# Mutating a minibinder against a bacterial CBS domain-containing protein

The binder covered a mostly helical surface of its target, a bacterial CBS domain-containing protein. Alanines and branched hydrophobic residues made up much of this surface, alongside glutamates, arginines and histidines.

Target sequence: MTIAAILGRKGADTIAIAPDTPLRDAIALLAEHRIGAVPVVDGVVVRGIFSERDVVRLLADGDAAQLLATAIGDLMTREPLTVTRDDSVLAALSLMTHRRIRHLPVVEGGALIGIVSIGDLVKYRIDRIEADAAAMRDYIQQT

Starting sequence of the 88-residue minibinder: MEVSKFFGRFAITFRETKEGLEVVGVKKVSPEEWRREARKAARDWLRLARKEKDPEKRRRYLREARFLLRALRAGLTGPDRDSLFEED

This is the structural model for those sequences.
Amino acid sequence: MTIAAILGRKGADTIAIAPDTPLRDAIALLAEHRIGAVPVVDGVVVRGIFSERDVVRLLADGDAAQLLATAIGDLMTREPLTVTRDDSVLAALSLMTHRRIRHLPVVEGGALIGIVSIGDLVKYRIDRIEADAAAMRDYIQQT
Amino acid sequence: MEVSKFFGRFAITFRETKEGLEVVGVKKVSPEEWRREARKAARDWLRLARKEKDPEKRRRYLREARFLLRALRAGLTGPDRDSLFEED
């Protein structure tokens, strides 16, 4: 099973922000869309990723008023690990677990095409197991 | 209208505008303050849900209240939203 299957289930639109976006606007976007992370892109090229965990970390260490005005490009996690649509879900889960990351941008030909969370991959895995169990029950009952 | 959401122990207050949410305040809260503020926020979400006629918005407001109430029942203070499992 591949990342392509996860993207197909999540829908087409990916929310991303530009590096010159102020932190206050990134926070509002995370809250409004109820998402845990957002890719930071220059055009379609991934420059970084920014998450709710980053908000907590930054506010714990700094002056909130100054931070809220700061461009996200100066605050984000740079050069995030990425995956492609052809990568396996299990490999992506292993990468997330070993590197302690919760979100991976999906890139194709150097361009952002989506984002997946550890929750997305776990939910897909569980849904797949349940579908296979249901199909097996239906096959047995045909006899 | 102002609403508050929690990012860990930070209560972030937003003003709703026609263009979306705007950050208007950030406050760090102690564990005891978190529990008090979370109870207040849960009540506020429930009040909003009672007045809301759009079923999708009402469900969203109830889900926010439910997250806070579950965290309070578990004895948590400032949980990461990703660390709690929510049921529909």

All structures here, and all gains, losses and unchanged results, were computed rather than measured. Each variant was made by mutating the template, meaning the best binder design up to that point.

At the start, three binder strands faced the target's hydrophobic residues, the binder's second helix lay by target Arg34, and its loop residue Asp80 paired with target Arg53 and Arg102.

## 1. Valine 23 to glutamate

In silico, changing valine 23 to glutamate sharply lowered affinity for the target. Val23, on the binder's third strand, had rested against target Arg24, Ile27 and Leu68, whereas the variant could not be placed reliably. Although glutamate can pair with arginine, the cost of burying a charge beside two hydrophobic residues probably dominated.

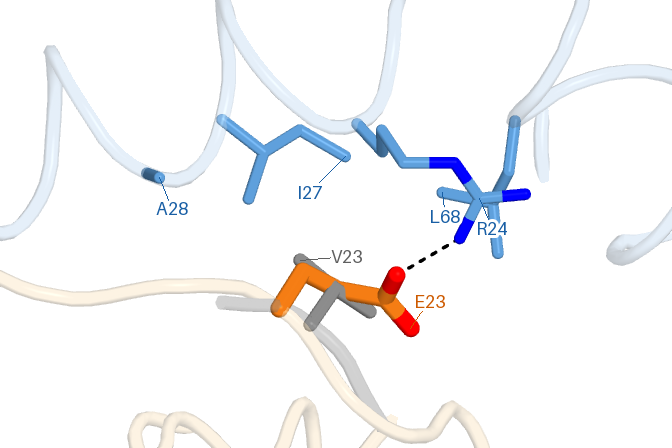
Valine 23 (gray) to glutamate (orange), with target Arg24, Ile27, Ala28 and Leu68 in blue. Throughout, dashed lines are the polar contacts of just the one model drawn; the text follows the consensus of the predictions, so the two can differ.

## 2. Phenylalanine 10 to alanine

The mutation modeled here was phenylalanine 10 to alanine, and it appeared to impair binding severely. From the second strand, the ring had covered target Val56, Leu59 and Ala60. No dependable binding arrangement emerged without it, suggesting that a methyl group was too small to cover this hydrophobic patch.

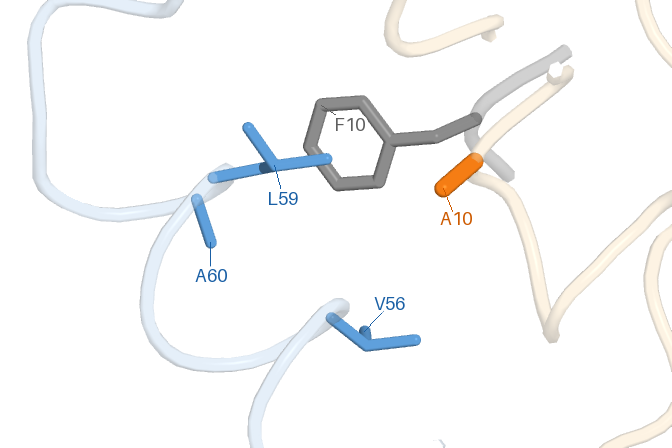
Phenylalanine 10 to alanine, overlaid on the template's pose, with target Val56, Leu59 and Ala60.

## 3. Lysine 5 to glutamine and isoleucine 12 to valine

With lysine 5 changed to glutamine and isoleucine 12 to valine, predicted binding improved. Gln5, on the first strand, kept the lysine's contact with target Ala31 and the hydrogen bond to its backbone. Val12, on the second strand, only grazed target Ile27, against which the isoleucine had packed.

The new contacts arose elsewhere. Binder Arg60 hydrogen-bonded to the backbone of target Glu32, binder Phe67 met target Arg34, and the backbone of binder Arg81 bonded to target Glu52. The binder may have settled differently, but neither mutation could be credited alone. This variant became the template.

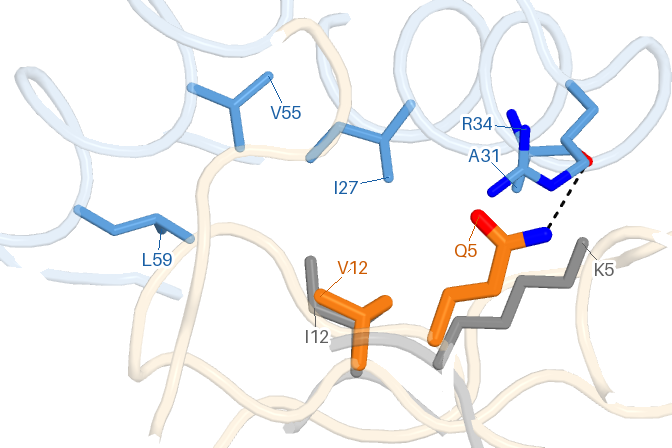
Lysine 5 to glutamine and isoleucine 12 to valine, with target Ile27, Ala31, Arg34, Val55 and Leu59.

## 4. Phenylalanine 10 to tryptophan and phenylalanine 14 to isoleucine

Placed in the template, phenylalanine 10 to tryptophan and phenylalanine 14 to isoleucine shifted predicted binding very unfavorably. These second-strand rings had covered separate patches: target Val56, Leu59 and Ala60 for Phe10, and target Ile27, Ala28 and Ala31 for Phe14. The variant had no convincing placement. Tryptophan may have been too bulky, or isoleucine a poor substitute for a flat ring.

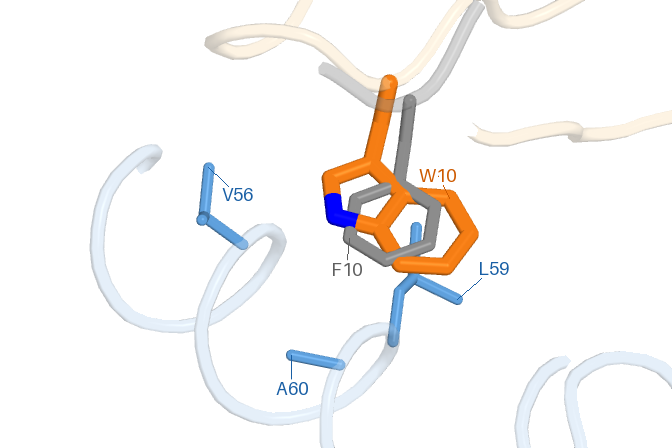
Phenylalanine 10 to tryptophan, with target Val56, Leu59 and Ala60.

## 5. Glycine 8 to isoleucine

The glycine 8 to isoleucine variant, built from the template, was predicted to be much the weaker binder. Gly8 sat in a loop that skimmed target Glu52 and Val56, and with isoleucine the binding arrangement became uncertain. There may have been no room for a side chain, or the loop may have needed backbone angles that favor glycine.

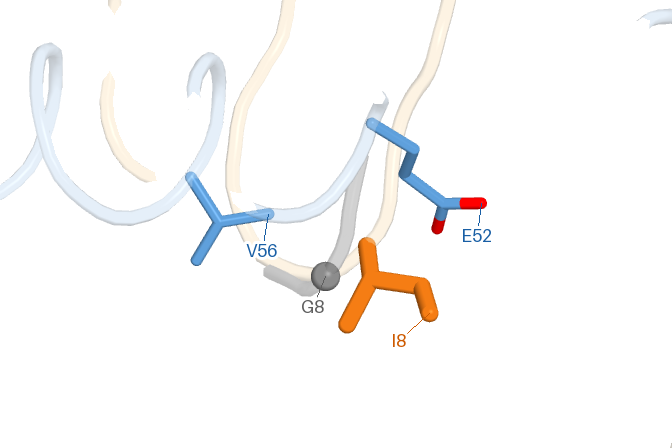
Glycine 8 to isoleucine, overlaid on the template's pose, with target Glu52 and Val56.

## 6. Glutamate 19 to lysine

The glutamate 19 to lysine variant was predicted to bind better. This loop position had made no lasting target contact, but lysine came just within reach of target Glu32, and binder Asp82 gained a salt bridge to target Arg102. Swapping a negative charge for a positive one near a glutamate plausibly helped even without tight contact. Lys19 was carried forward.

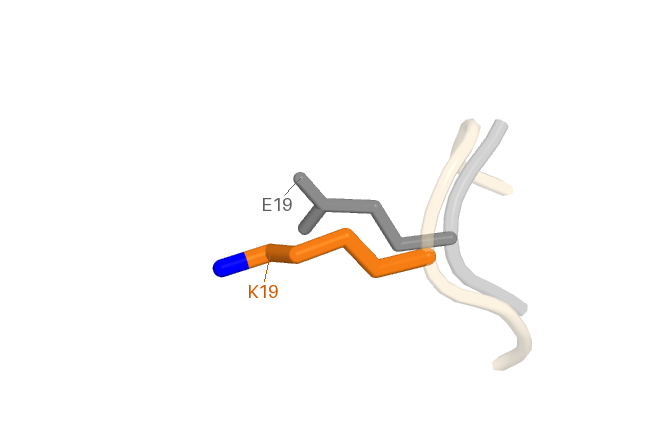
Glutamate 19 to lysine, with no target residue close enough to draw.

## 7. Valine 26 to isoleucine and aspartate 44 to isoleucine

In silico, valine 26 to isoleucine together with aspartate 44 to isoleucine greatly lowered affinity. On the third strand, Ile26 kept the valine's contact with target Leu59 and added Leu68. Position 44, in the first helix, had no stable target contact before or after.

Binder Phe7 gained contact with target Ala31, but binder Arg60 lost its hold on target His33 and the Glu32 backbone, and binder Arg81 lost its bond to the target's Leu30 backbone. Extra hydrophobic contact apparently did not make up for these losses, which either mutation could have caused.

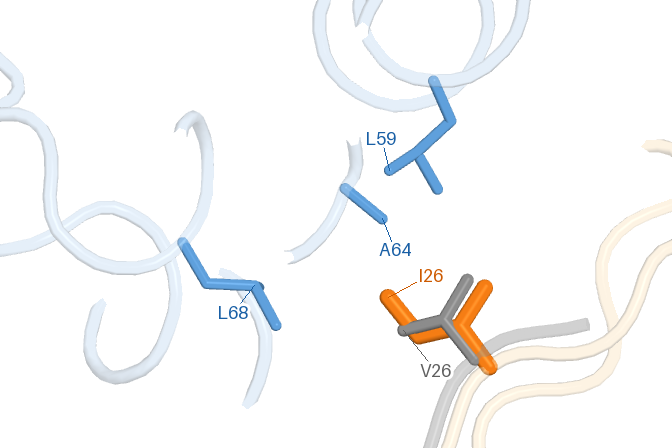
Valine 26 to isoleucine, with target Leu59, Ala64 and Leu68.

## 8. Valine 23 to aspartate

Valine 23 to aspartate was modeled next, and it appeared to impair binding badly. The valine had packed against target Arg24 and Ile27, while aspartate gave no trustworthy complex. Both acidic replacements had now fared alike, which suggested that this site favored nonpolar packing despite the nearby arginine.

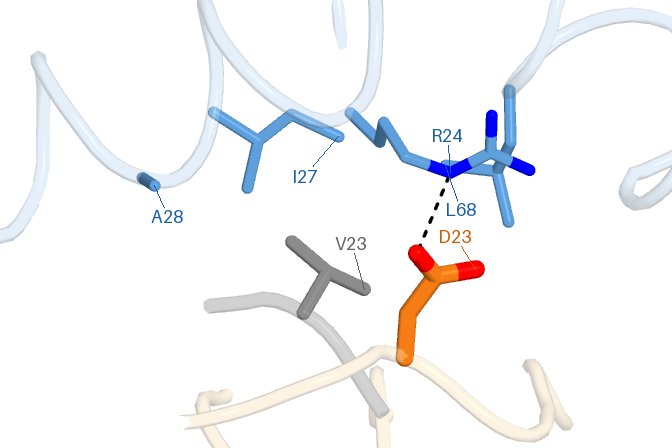
Valine 23 to aspartate, with target Arg24, Ile27, Ala28 and Leu68.

## 9. Glycine 8 to aspartate and arginine 81 to phenylalanine

For the variant with glycine 8 to aspartate and arginine 81 to phenylalanine, predicted binding deteriorated steeply. Although close to the like charge of target Arg34, the binder's loop residue Arg81 had bonded to the target's Leu30 backbone and held target Glu52 through a salt bridge, packing and a backbone hydrogen bond.

The variant could not be positioned with confidence. Phenylalanine cannot form that salt bridge, and aspartate put a charge where Gly8 had brushed target Val56, so either change might have been responsible.

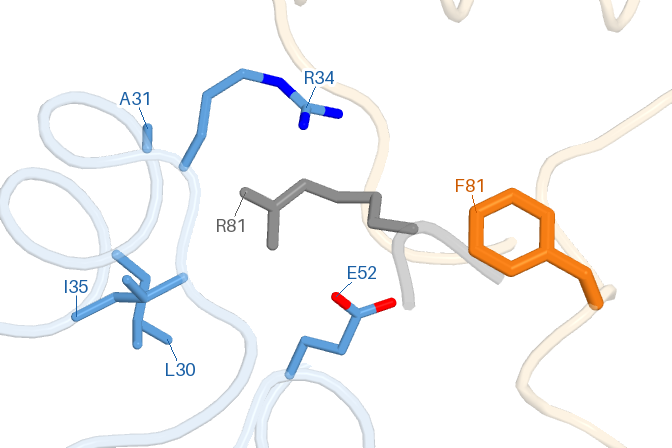
Arginine 81 to phenylalanine, overlaid on the template's pose, with target Leu30, Arg34 and Glu52 among the residues shown.

## 10. Leucine 46 to isoleucine

Leucine 46 to isoleucine, when placed in the template, left predicted binding about where it was. Neither side chain engaged the target from this first-helix position, consistent with a neutral swap. Binder Arg63 packed more closely on target Arg34, but the mutation was not adopted.

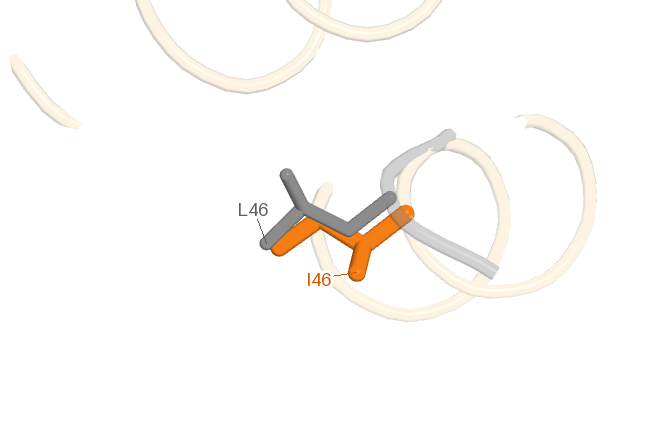
Leucine 46 to isoleucine, with no target residue near enough to show.

## 11. Arginine 63 to glutamate and arginine 81 to tyrosine

The variant combining arginine 63 to glutamate and arginine 81 to tyrosine was computed to be a far weaker binder than the template. Arg63, in the second helix, had lightly touched target Arg34, while Arg81 had bonded to target Leu30 and Glu52. No reliable complex emerged, even though Glu63 offered a charge complementary to target Arg34. Both variants with an aromatic residue at 81 fared poorly, hinting that the arginine mattered, though neither isolated it.

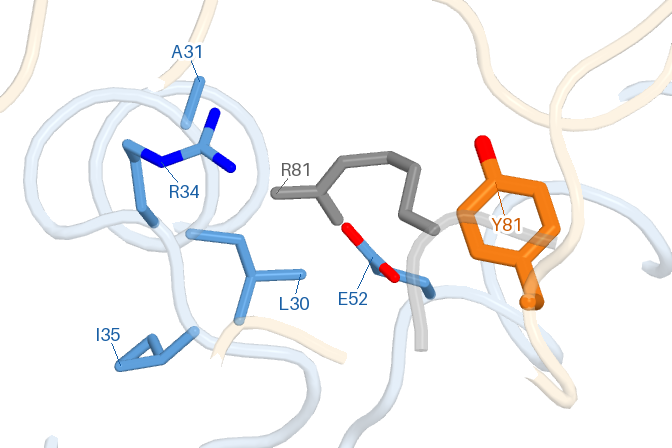
Arginine 81 to tyrosine, with target Leu30, Ala31, Arg34, Ile35 and Glu52.

## 12. Arginine 63 to lysine and glutamate 87 to alanine

The variant with arginine 63 to lysine and glutamate 87 to alanine was expected to bind about as well as the template. Lys63 lay more closely against target Arg34 despite their like charges, and loop position 87 made no persistent contact either way. Binder Arg81 lost its bond to target Leu30 and its packing on target Glu52 without evident net cost. The template was retained.

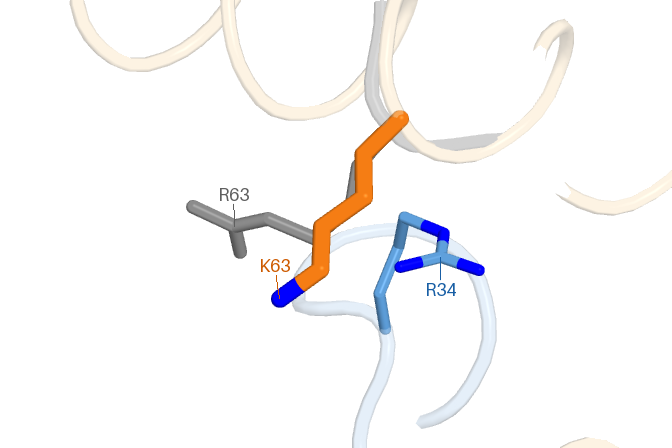
Arginine 63 to lysine, with target Arg34.

## 13. Leucine 46 to isoleucine and glutamate 52 to isoleucine

In silico, leucine 46 to isoleucine with the binder's glutamate 52 to isoleucine raised affinity. Neither the helix position 46 nor the loop position 52 held the target before or after. Elsewhere, binder Tyr61 gained packing and a hydrogen bond with target Glu32, and binder Arg63 settled against target Arg34, while binder Arg81 lost hydrogen bonds to target Leu30 and Glu52.

Since Ile46 alone had been neutral, the gain probably came from Ile52 or the combination, by an indirect route that the contacts did not reveal. Both mutations entered the template.

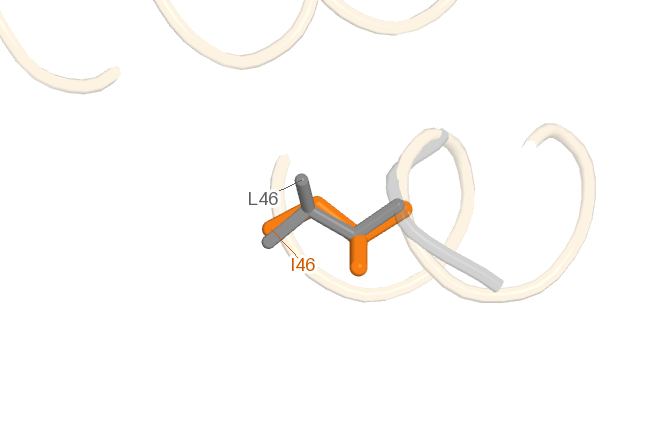
Leucine 46 to isoleucine, with no target residue within drawing range.

## 14. Tyrosine 61 to phenylalanine and arginine 63 to proline

Modeled together, tyrosine 61 to phenylalanine and arginine 63 to proline appeared to impair binding greatly. Phe61 still lay against target Glu32 but lacked the hydroxyl for a hydrogen bond. Pro63 lost the contact with target Arg34, and binder Gln5 lost its bond to target Ala31. Proline may also have distorted the second helix, so the hydroxyl's own contribution remained unclear.

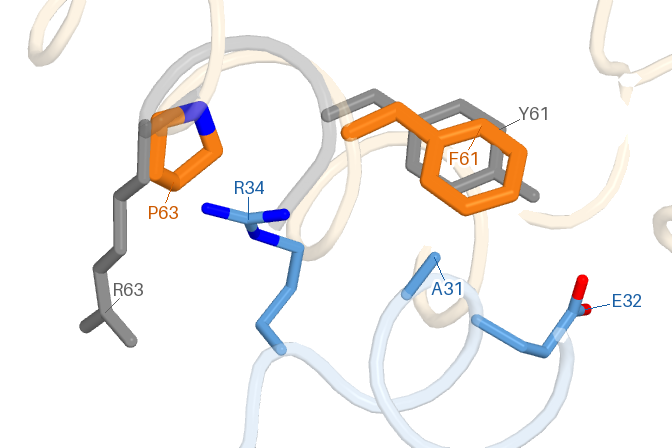
Tyrosine 61 to phenylalanine and arginine 63 to proline, with target Ala31, Glu32 and Arg34.

## 15. Leucine 21 to methionine and arginine 60 to isoleucine

With leucine 21 changed to methionine and arginine 60 to isoleucine, predicted binding deteriorated sharply. On the third strand, Met21 still touched target Glu32 but lost the leucine's backbone hydrogen bond to it and its packing on target Ala31. In the second helix, Arg60 had held target Glu32 by a salt bridge and a hydrogen bond and leaned on target His33, whereas Ile60 met only target Arg34. Binder Tyr61 also let go of target Glu32, so the likely cause was the collapse of the network around that residue.

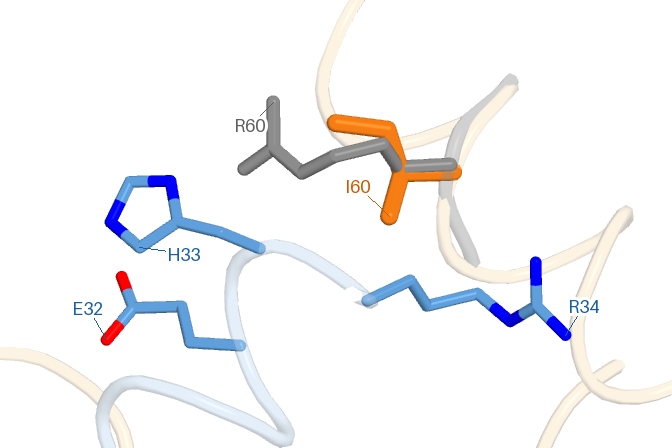
Arginine 60 to isoleucine, with target Glu32, His33 and Arg34.

## 16. Phenylalanine 7 to isoleucine

Introduced into the template, phenylalanine 7 to isoleucine shifted computed binding strongly for the worse. The first-strand ring had spanned target Ile27, Glu52 and Val55, and the variant had no well-defined position on the target. Isoleucine is also hydrophobic, so the ring's reach and shape probably mattered.

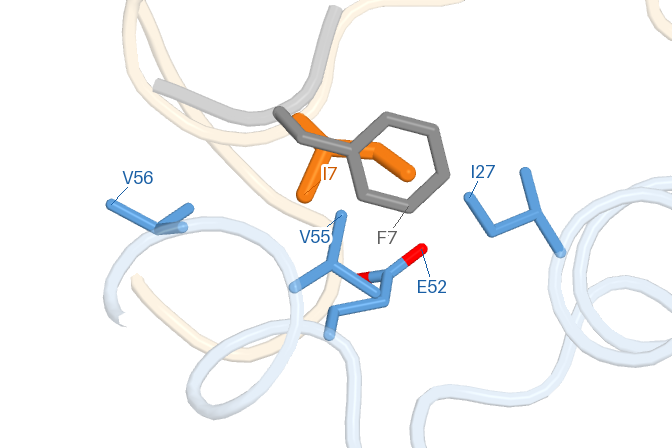
Phenylalanine 7 to isoleucine, with target Ile27, Glu52, Val55 and Val56.

## 17. Lysine 57 to arginine

The lysine 57 to arginine variant was predicted to bind neither appreciably more strongly nor more weakly than the template. In the second helix, arginine turned a glancing contact with target Glu32 into a salt bridge. This perhaps added little because binder Arg60 already paired with that glutamate. The mutation was not kept.

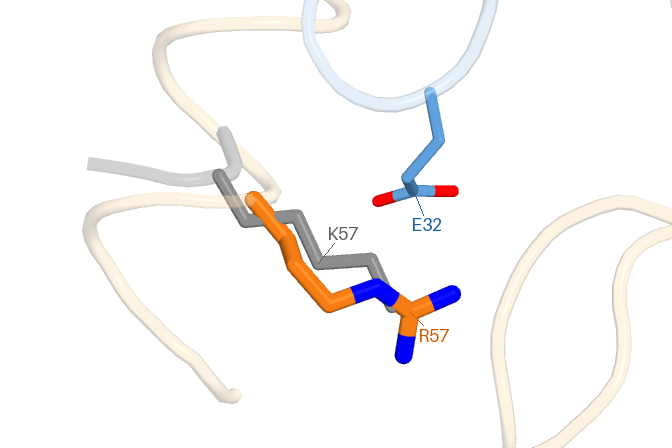
Lysine 57 to arginine, with target Glu32.

## The best design and what the target favored

Variant 13 was the best overall, with a confidently modeled interface and far better predicted binding than the start. It carried lysine 5 to glutamine, isoleucine 12 to valine, glutamate 19 to lysine, leucine 46 to isoleucine and glutamate 52 to isoleucine.

Final sequence: MEVSQFFGRFAVTFRETKKGLEVVGVKKVSPEEWRREARKAARDWIRLARKIKDPEKRRRYLREARFLLRALRAGLTGPDRDSLFEED

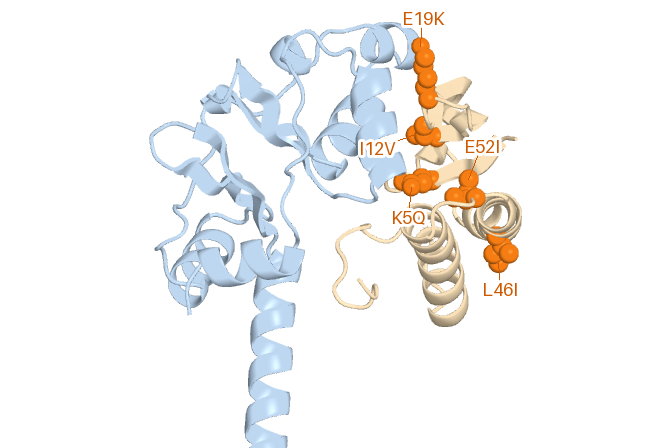
The final complex, with the target in pale blue, the binder in pale orange and side chains that differ from the start as orange spheres.

The predictions favored a hydrophobic strand face over the target's helices, with phenylalanine at binder positions 7 and 10 and a nonpolar residue such as valine at 23. Binder Phe14, Leu21 and Val26 completed that face, though they were mutated only in pairs, and glycine was preferred at 8.

Around this core, the favored design offered polar partners: binder Gln5 for the target's Ala31 backbone, Arg60 and Tyr61 for target Glu32, Arg81 for target Glu52, Glu64 and Glu86 for target Arg34, and Asp80 for target Arg53 and Arg102. The predicted gains came largely from the interface's edge or beyond, including a positive charge at binder position 19.

The predictions argued against acidic residues at binder position 23, smaller aliphatic residues at 7 or 10, and bulk at 8. Less certainly, because the evidence came from paired mutations, they also disfavored proline in the second helix and hydrophobic or aromatic replacements for the binder's Arg60 and Arg81.